# Side-chain changes in a nanobody designed against a DUF3459 domain-containing protein

## The starting design

The starting design is a nanobody modelled against a bacterial DUF3459 domain-containing protein. All structures and binding effects described here, however plausible, are predictions rather than measurements.

Target sequence: MYRLHQELIGLRRRHRWLHRARTEAVHVANEQLVYRSAGDGGRLLVALNLADAPARVPAPGAGELLAGAATVGGGSAQLPPHGWAVLAG

Starting nanobody, numbered sequentially along the chain: QVQLVESGGGSVQAGGSLRLSCAASGVTGEIIGMGWFRQAPGKQREFVAAIFVRYGITYYADSVKGRFTITRDNAKNTMYLQMDSLKPEDTAVYYCNALIRDEYGEFSLYWGQGTQVTVSS

Here is the predicted structure of the unmutated complex.
């Protein structure tokens, strides 16, 4: 589980200086990861829950659930076990 | 260019089965997750099912748990949704989606065009 985060960070580090970074980490915890990404259609929050239990993660400015599964509210998102979600914002 | 194409929709009687496919083409990075949403006329789009691709772990909305099953063919980048014990309430347009991370570490979300499922009483 921690390995996936290291791989994602590693890929970013290798290309950061050559590639104008459009994805920033919002939250990095032992089993939860939240990134904000800029795209052609606006900003996205990408949330990953690597735990075998539901988790609540910070999702500042999050709007509509675009993909995956989450309950959004109060600047946070609730993700199912091993869930992923993409939120507007 | 990444494209997602759904197929397998159609009409069946209640209690019947359908199998939807979502084929991803043009992928140059890693598919992180894939999933299904559905939208019935006059209703909001709702979550159906998703898979965390690397781990092969699936999760389902309560309304479909035990009746719907995701599988994948990694060689073809194709996800399937097996829909058993169909009910009239399952009538909707079904959309697949994919969260993909490219070789530069950027995330993008892609959507299919949708496929109609109609379940008659």
């Amino acid at each position: 589980m921690y390995r996936l985060h290291q791989e994602l960070i590693g890929l970013r580090r290798r290309h950061r200086w050559l590639h104008r970074a459009r994805t920033e980490a919002v939250h990095v915890a032992n089993e939860q990861l939240v990134y904000r990404s800029a795209g052609d259609g606006g900003r996205l929050l990408v949330a990953l829950n690597l735990a075998d239990a539901p988790a609540r993660v910070p999702a500042p400015g999050a709007g509509e659930l675009l993909a995956g599964a989450a309950t959004v509210g109060g600047g946070s998102a609730q993700l199912p076990p091993h869930g992923w979600a993409v939120l507007a914002g | 260019q990444v494209q997602l194409v759904e197929s397998g929709g159609g009409s069946v009687q209640a209690g019947g089965s359908l199998r939807l496919s979502c084929a991803a083409s043009g992928v140059t990075g890693e598919i992180i997750g894939m999933g299904w949403f559905r939208q019935a006329p006059g209703k909001q789009r709702e979550f159906v099912a998703a898979i965390f691709v690397r781990y092969g772990i699936t999760y389902y909305a309560d309304s479909v748990k035990g009746r719907f099953t995701i599988t994948r063919d990694n060689a073809k980048n194709t996800m399937y949704l097996q829909m058993d014990s169909l009910k009239p309430e399952d009538t909707a347009v079904y959309y697949c989606n994919a969260l993909i991370r490219d070789e530069y570490g950027e995330f993008s979300l892609y959507w299919g065009q949708g496929t109609q499922v109609t379940v008659s009483s």

The binder's CDR2 lies against the target's His82 and Trp84, and its Arg54 forms a salt bridge with target Glu7. CDR3 covers the target's strand residues Tyr35, Val46 and Val86 and reaches helical Leu8 and His15. Framework residues Phe37, Phe47 and Trp111 rest on the target segment from Leu65 to Ala69.

## Trial 1: arginine 101 to glutamate, glutamate 106 to glycine

Within the binder, these changes are predicted to decrease affinity sharply. Arg101 lies against target Leu8, while Glu106 hydrogen-bonds to target Thr23 and the Arg22 backbone. The variant has no reliable pose, so the charge reversal cannot be separated from the loss of a bonding side chain.

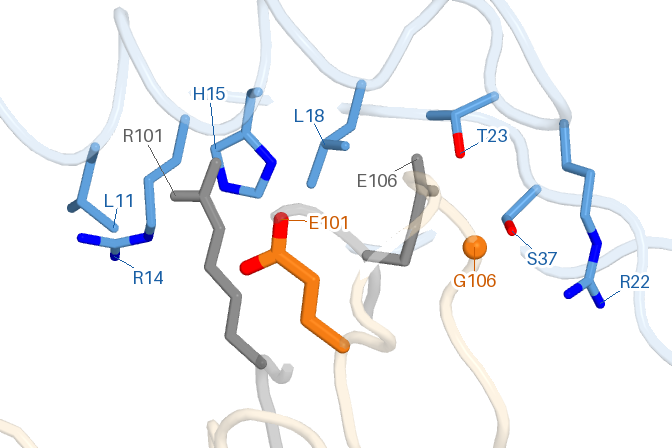
Arginine 101 to glutamate and glutamate 106 to glycine near target Leu11, Arg22 and Thr23, with old side chains gray, new ones orange and target residues blue. Dashes in these pictures mark polar contacts in a single prediction; the text goes by what most predictions agree on, which may be fewer bonds.

## Trial 2: glutamate 30 to serine

This variant behaves as a poorer binder in the model. Neither side chain at this CDR1 position touches the target consistently. Elsewhere, binder Tyr59 gains hydrogen bonds to the target backbone from Pro81 to Gly83, and binder Asn97 leaves target Ala67. These shifts do not clearly explain the decline.

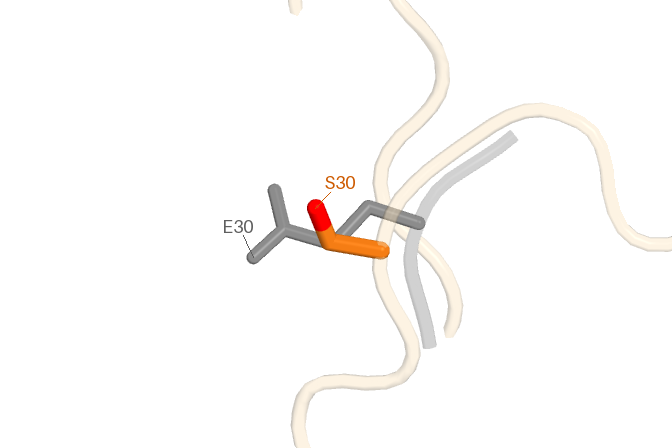
Glutamate 30 to serine, with no target residue close enough to draw.

## Trial 3: arginine 101 to leucine

For predicted binding, this change is beneficial, and it is carried forward. Leu101 keeps arginine's contact with target Leu8 and adds Leu11. A nonpolar side chain probably suits this leucine-rich helix face better than a charged one. Binder Ile32 and Phe107 also reach target Leu4 and Leu8, respectively, although Phe107 leaves Thr23 and binder Glu30 approaches the like-charged target Glu7.

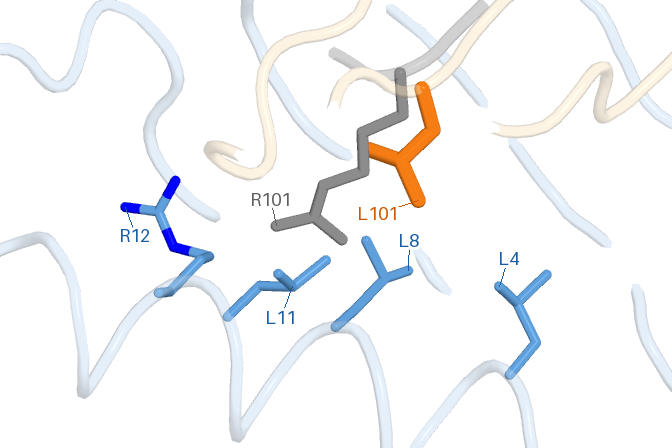
Arginine 101 to leucine beside target Leu4, Leu8 and Leu11.

## Trial 4: tyrosine 55 to leucine

This variant ranks far below the best design so far in predicted binding. Tyr55, in CDR2, rests against target Tyr2 and His82, and with leucine no dependable pose emerges. The ring may help seat the loop in this particular design, but there are no new contacts to test that reading.

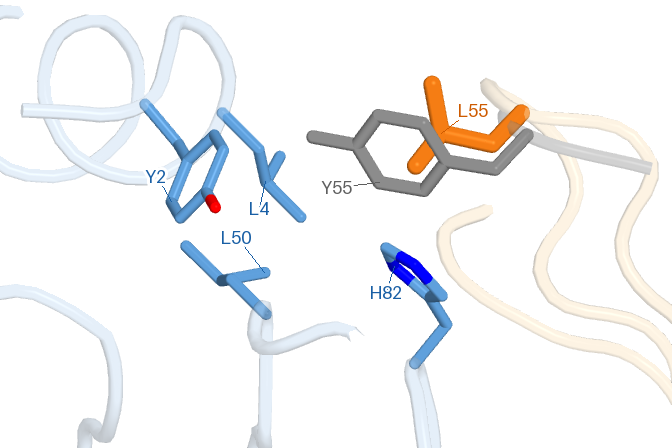
Tyrosine 55 to leucine near target Tyr2 and His82.

## Trial 5: phenylalanine 107 to methionine

The change is expected to weaken binding greatly. Phe107, in CDR3, sits against target Leu8, Tyr35 and Val46, and its backbone hydrogen-bonds to Ser37. The methionine variant cannot be placed with confidence. Since both side chains are hydrophobic, the site probably needs the ring's flat, rigid shape.

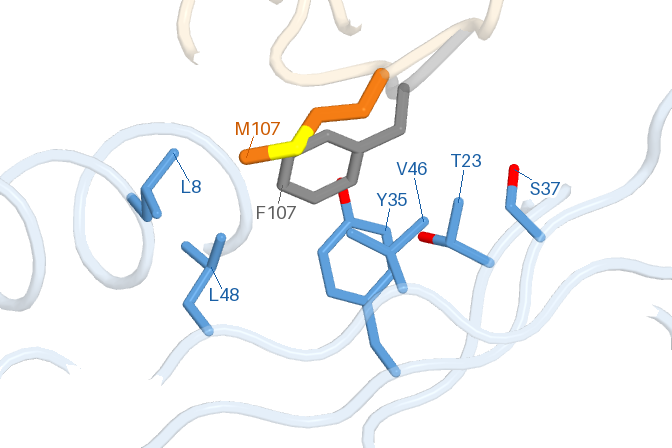
Phenylalanine 107 to methionine among target Leu8, Tyr35 and Val46.

## Trial 6: tyrosine 104 to serine, phenylalanine 107 to leucine

Together these changes greatly lower the binder's computed affinity. They remove the CDR3 rings that meet target His15 and the Tyr35 patch, and the pose becomes uncertain. The result fits a need for phenylalanine at 107, though serine may contribute.

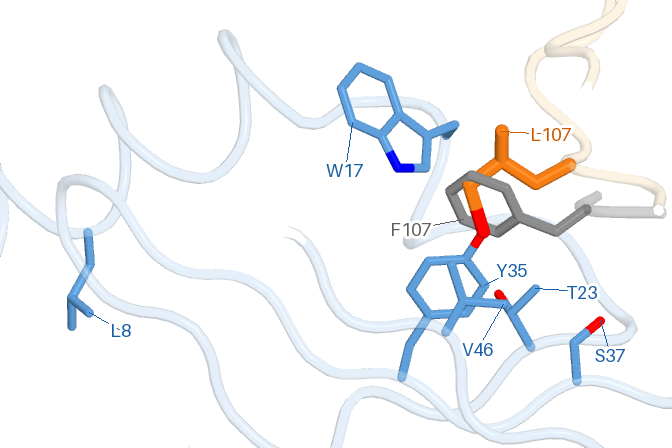
Phenylalanine 107 to leucine near target Leu8, Tyr35 and Val46.

## Trial 7: tyrosine 55 to isoleucine, asparagine 97 to leucine

The variant is modelled as a severely compromised binder. In the best design so far, Tyr55 touches target Tyr2 and His82, and Asn97 touches target Ala67. No reliable arrangement is found with the aliphatic replacements, and either could be responsible.

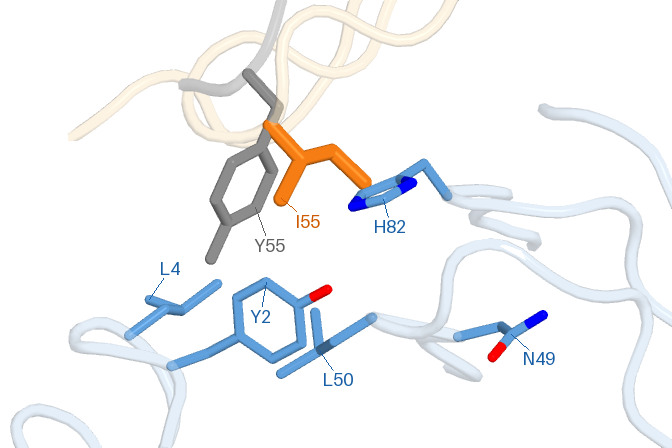
Tyrosine 55 to isoleucine, laid onto the earlier design's pose near target Tyr2 and His82.

## Trial 8: isoleucine 32 to glutamine, phenylalanine 107 to tyrosine

For binding, this pair is predicted to be highly detrimental, and it yields no trustworthy pose. Glutamine puts an amide where Ile32 meets target Leu4, while tyrosine adds a hydroxyl to the ring beside target Leu8 and Val46. Either polar group could disturb nonpolar packing.

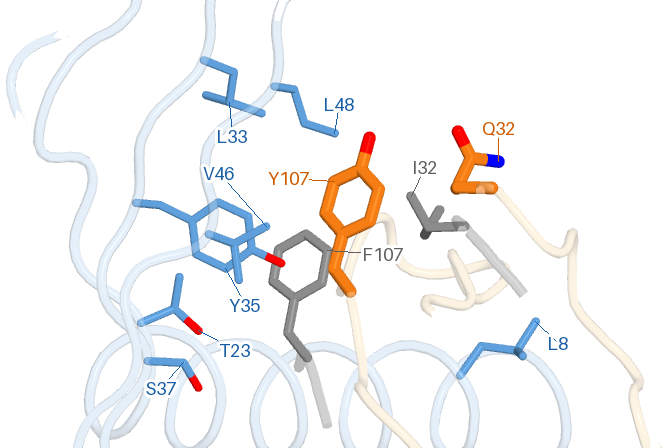
Isoleucine 32 to glutamine and phenylalanine 107 to tyrosine, with target Leu8, Tyr35 and Val46.

## Trial 9: tyrosine 104 to glycine, phenylalanine 107 to leucine

In the computed ranking, this variant falls far short of the best design so far. Again the rings facing target His15 and Tyr35 are gone, and the pose is unresolved. Because this trial shares leucine 107 with trial 6, neither reveals how much Tyr104 matters alone.

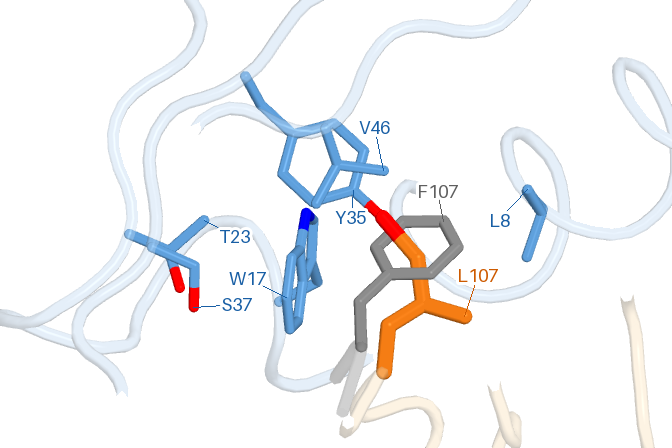
Phenylalanine 107 to leucine beside target Tyr35, Ser37 and Val46.

## Trial 10: glutamate 106 to asparagine

This change is expected to leave binding about the same, and it is not kept. Asn106 preserves glutamate's hydrogen bonds to target Arg22 and Thr23, trading contact with Ala21 for a bond to the Arg20 backbone. Binder Ile32 loses target Leu4. The site appears to need hydrogen bonding more than negative charge.

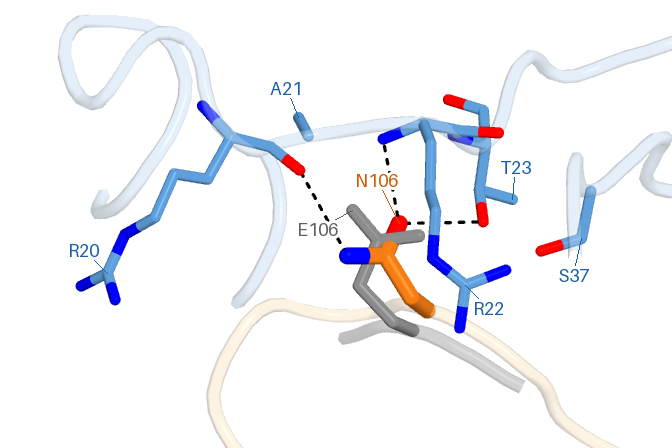
Glutamate 106 to asparagine beside target Arg20, Arg22 and Thr23.

## Trial 11: methionine 34 to glutamate, phenylalanine 52 to asparagine

These changes increase the binder's predicted affinity, and both are carried forward. Position 34, in CDR1, only grazes target Trp84 with either side chain. In CDR2, Phe52 contacts target Leu4, Leu50, His82, Gly83 and Trp84, whereas Asn52 hydrogen-bonds to the His82 backbone. Binder Tyr59 gains bonds to the target backbone from Pro81 to Gly83, while binder Ile32 and Arg54 lose target Leu4.

A smaller, polar residue may suit this loop's exposed backbone. However, neither change is isolated, and the same Tyr59 bonds accompany a decline in trial 2.

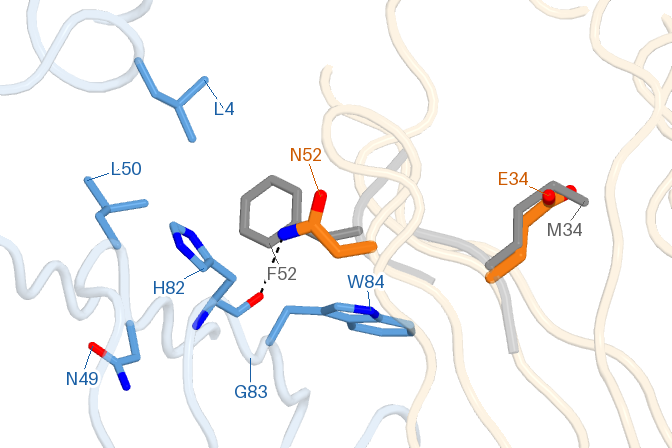
Methionine 34 to glutamate and phenylalanine 52 to asparagine near target His82, Gly83 and Trp84.

## Trial 12: asparagine 97 to leucine, tyrosine 104 to tryptophan

The variant behaves as a much poorer binder in the prediction. Leu97 settles against target Ala67, which asparagine by now only brushes. Trp104 keeps target His15 but exchanges His19 for Leu18. The contacts do not explain so large a loss, although they suggest that added hydrophobic bulk is no guarantee of fit.

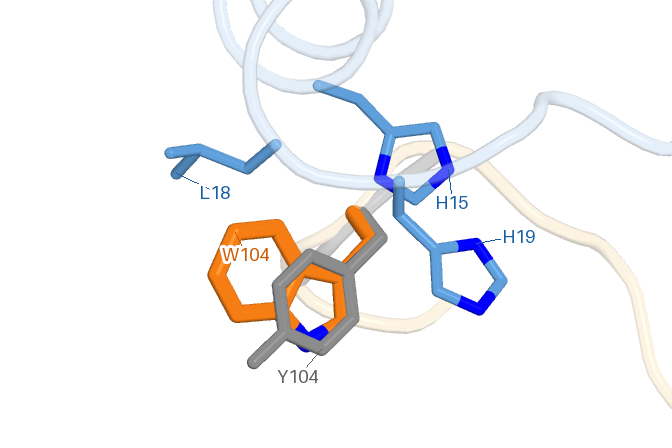
Tyrosine 104 to tryptophan near target His15, Leu18 and His19.

## Trial 13: glutamate 103 to valine, leucine 109 to methionine

For modelled binding, this pair is detrimental. Glu103 skims target Leu11 and His15, and valine skims only Leu11. Met109 retains target Ala67 and Val86 but loses leucine's contact with Leu66. Branched leucine may fill this nonpolar patch better, though valine's share of the effect is unknown.

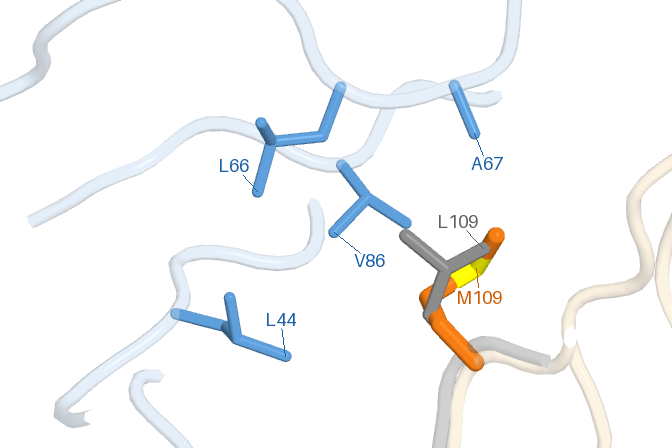
Leucine 109 to methionine among target Leu66, Ala67 and Val86.

## Trial 14: asparagine 52 to methionine, arginine 54 to alanine

This variant is predicted to underperform the best design so far by a wide margin. Met52 touches target Met1 and Trp84 but gives up the hydrogen bond to the His82 backbone. Ala54 loses the salt bridge to target Glu7, and binder Tyr104 leaves target His15. Removing CDR2's polar anchors is a likely cause, without either being singled out.

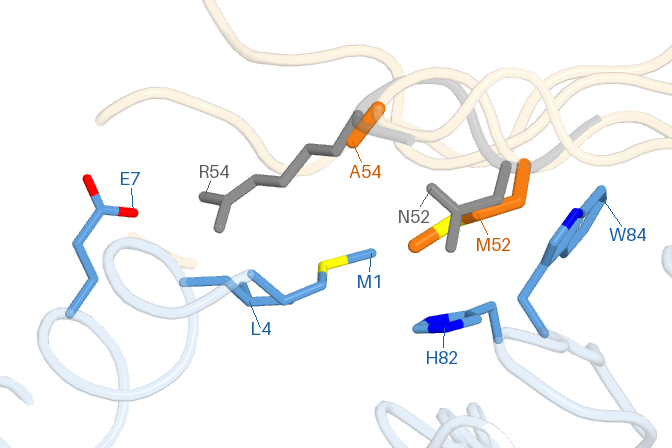
Asparagine 52 to methionine and arginine 54 to alanine near target Met1, Glu7, His82 and Trp84.

## Trial 15: isoleucine 51 to leucine, leucine 99 to tyrosine

The expectation is that these changes weaken binding severely. Ile51 bonds to target Trp84 through its backbone, and Leu99 nestles among target Val46, Trp84 and Val86. The variant has no credible pose. Tyrosine may be too large for that space, or leucine 51 may shift CDR2.

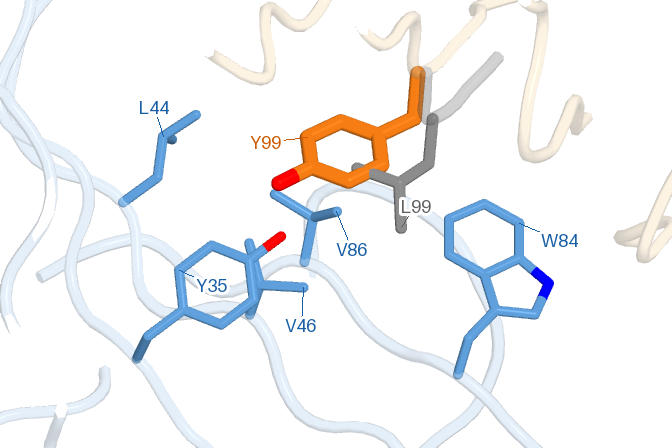
Leucine 99 to tyrosine among target Val46, Trp84 and Val86.

## Trial 16: glycine 33 to valine, tyrosine 104 to isoleucine

Within the binder, this pair sharply reduces predicted affinity and leaves the pose in doubt. Gly33 lies at the edge of target Trp84, and Tyr104 rests on target His15 and His19. Valine could strain CDR1, or isoleucine could fit the histidines poorly.

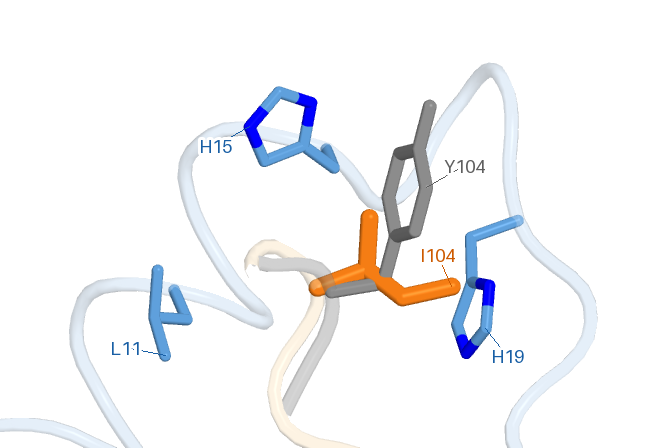
Tyrosine 104 to isoleucine, laid onto the earlier design's pose near target His15 and His19.

## Trial 17: tyrosine 55 to leucine, glutamate 106 to asparagine

This variant is modelled as an improved binder, and both changes are carried forward. Leu55 keeps tyrosine's contact with target His82. Asn106 loses target His19 but retains the bonds to Arg22 and Thr23 and now packs against Thr23. The backbone of binder Phe107 gains hydrogen bonds to those same residues, suggesting that the shorter side chain lets CDR3 settle closer.

Separately, in an earlier design, leucine 55 is strongly unfavorable and asparagine 106 neutral. The difference may come from their pairing or from the changes at 34 and 52, after which Tyr55 no longer touches target Tyr2.

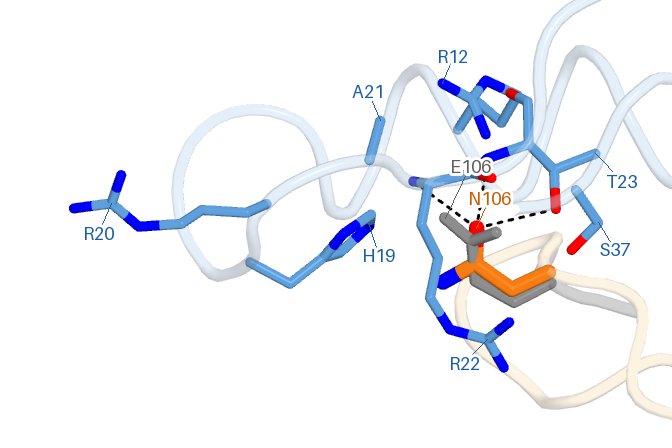
Glutamate 106 to asparagine near target His19, Arg22 and Thr23.

## Trial 18: glutamate 103 to glutamine

For predicted binding, this change is roughly neutral, and it is not kept. Both side chains only brush target Leu11 and His15, so the charge probably matters little. The backbone bond from binder Phe107 to target Arg22 disappears without evident cost.

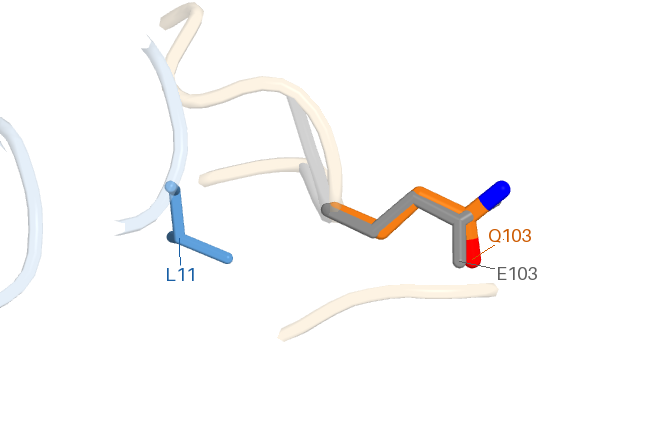
Glutamate 103 to glutamine near target Leu11.

## The final design

The best design overall comes from trial 17 and carries Glu34, Asn52, Leu55, Leu101 and Asn106. Its predicted binding is far better than that of the starting design, and its interface is modelled with confidence.

Final sequence: QVQLVESGGGSVQAGGSLRLSCAASGVTGEIIGEGWFRQAPGKQREFVAAINVRLGITYYADSVKGRFTITRDNAKNTMYLQMDSLKPEDTAVYYCNALILDEYGNFSLYWGQGTQVTVSS

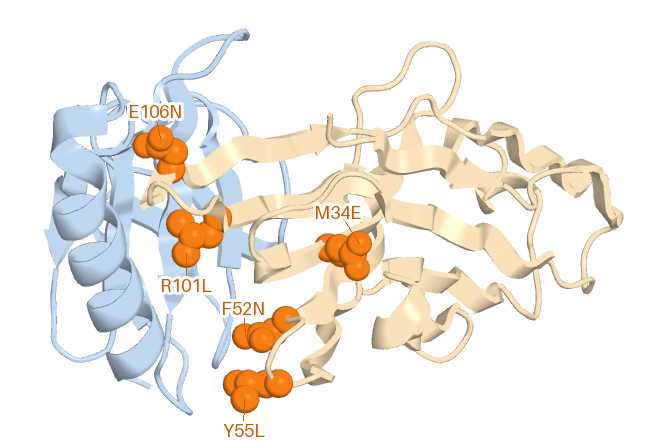
The whole final complex, with the target pale blue, the binder pale orange and side chains that differ from the start as orange spheres.

## What the target wants from a binder

The predictions favor a nonpolar CDR3 core: phenylalanine at 107 against target Leu8, Tyr35 and Val46, and leucine at 101 on the helix. Leucines at 99 and 109 cover the patch around target Val86, while framework aromatics cover Leu65 to Ala69.

Around this core, the favored design places polar groups at binder positions 52 and 59 for the target backbone near His82, and at 106 for Arg22 and Thr23. It keeps Arg54 opposite target Glu7 and Tyr104 against His15, although only paired changes test these residues.

The predictions argue against replacing Phe107, against serine at 30, and against stripping the polar groups from 52 and 54 together. More tentatively, they discourage added bulk at 33, 97 and 99. Leucine at 55 is favored only in combination, so a change needs judging in the design that will carry it.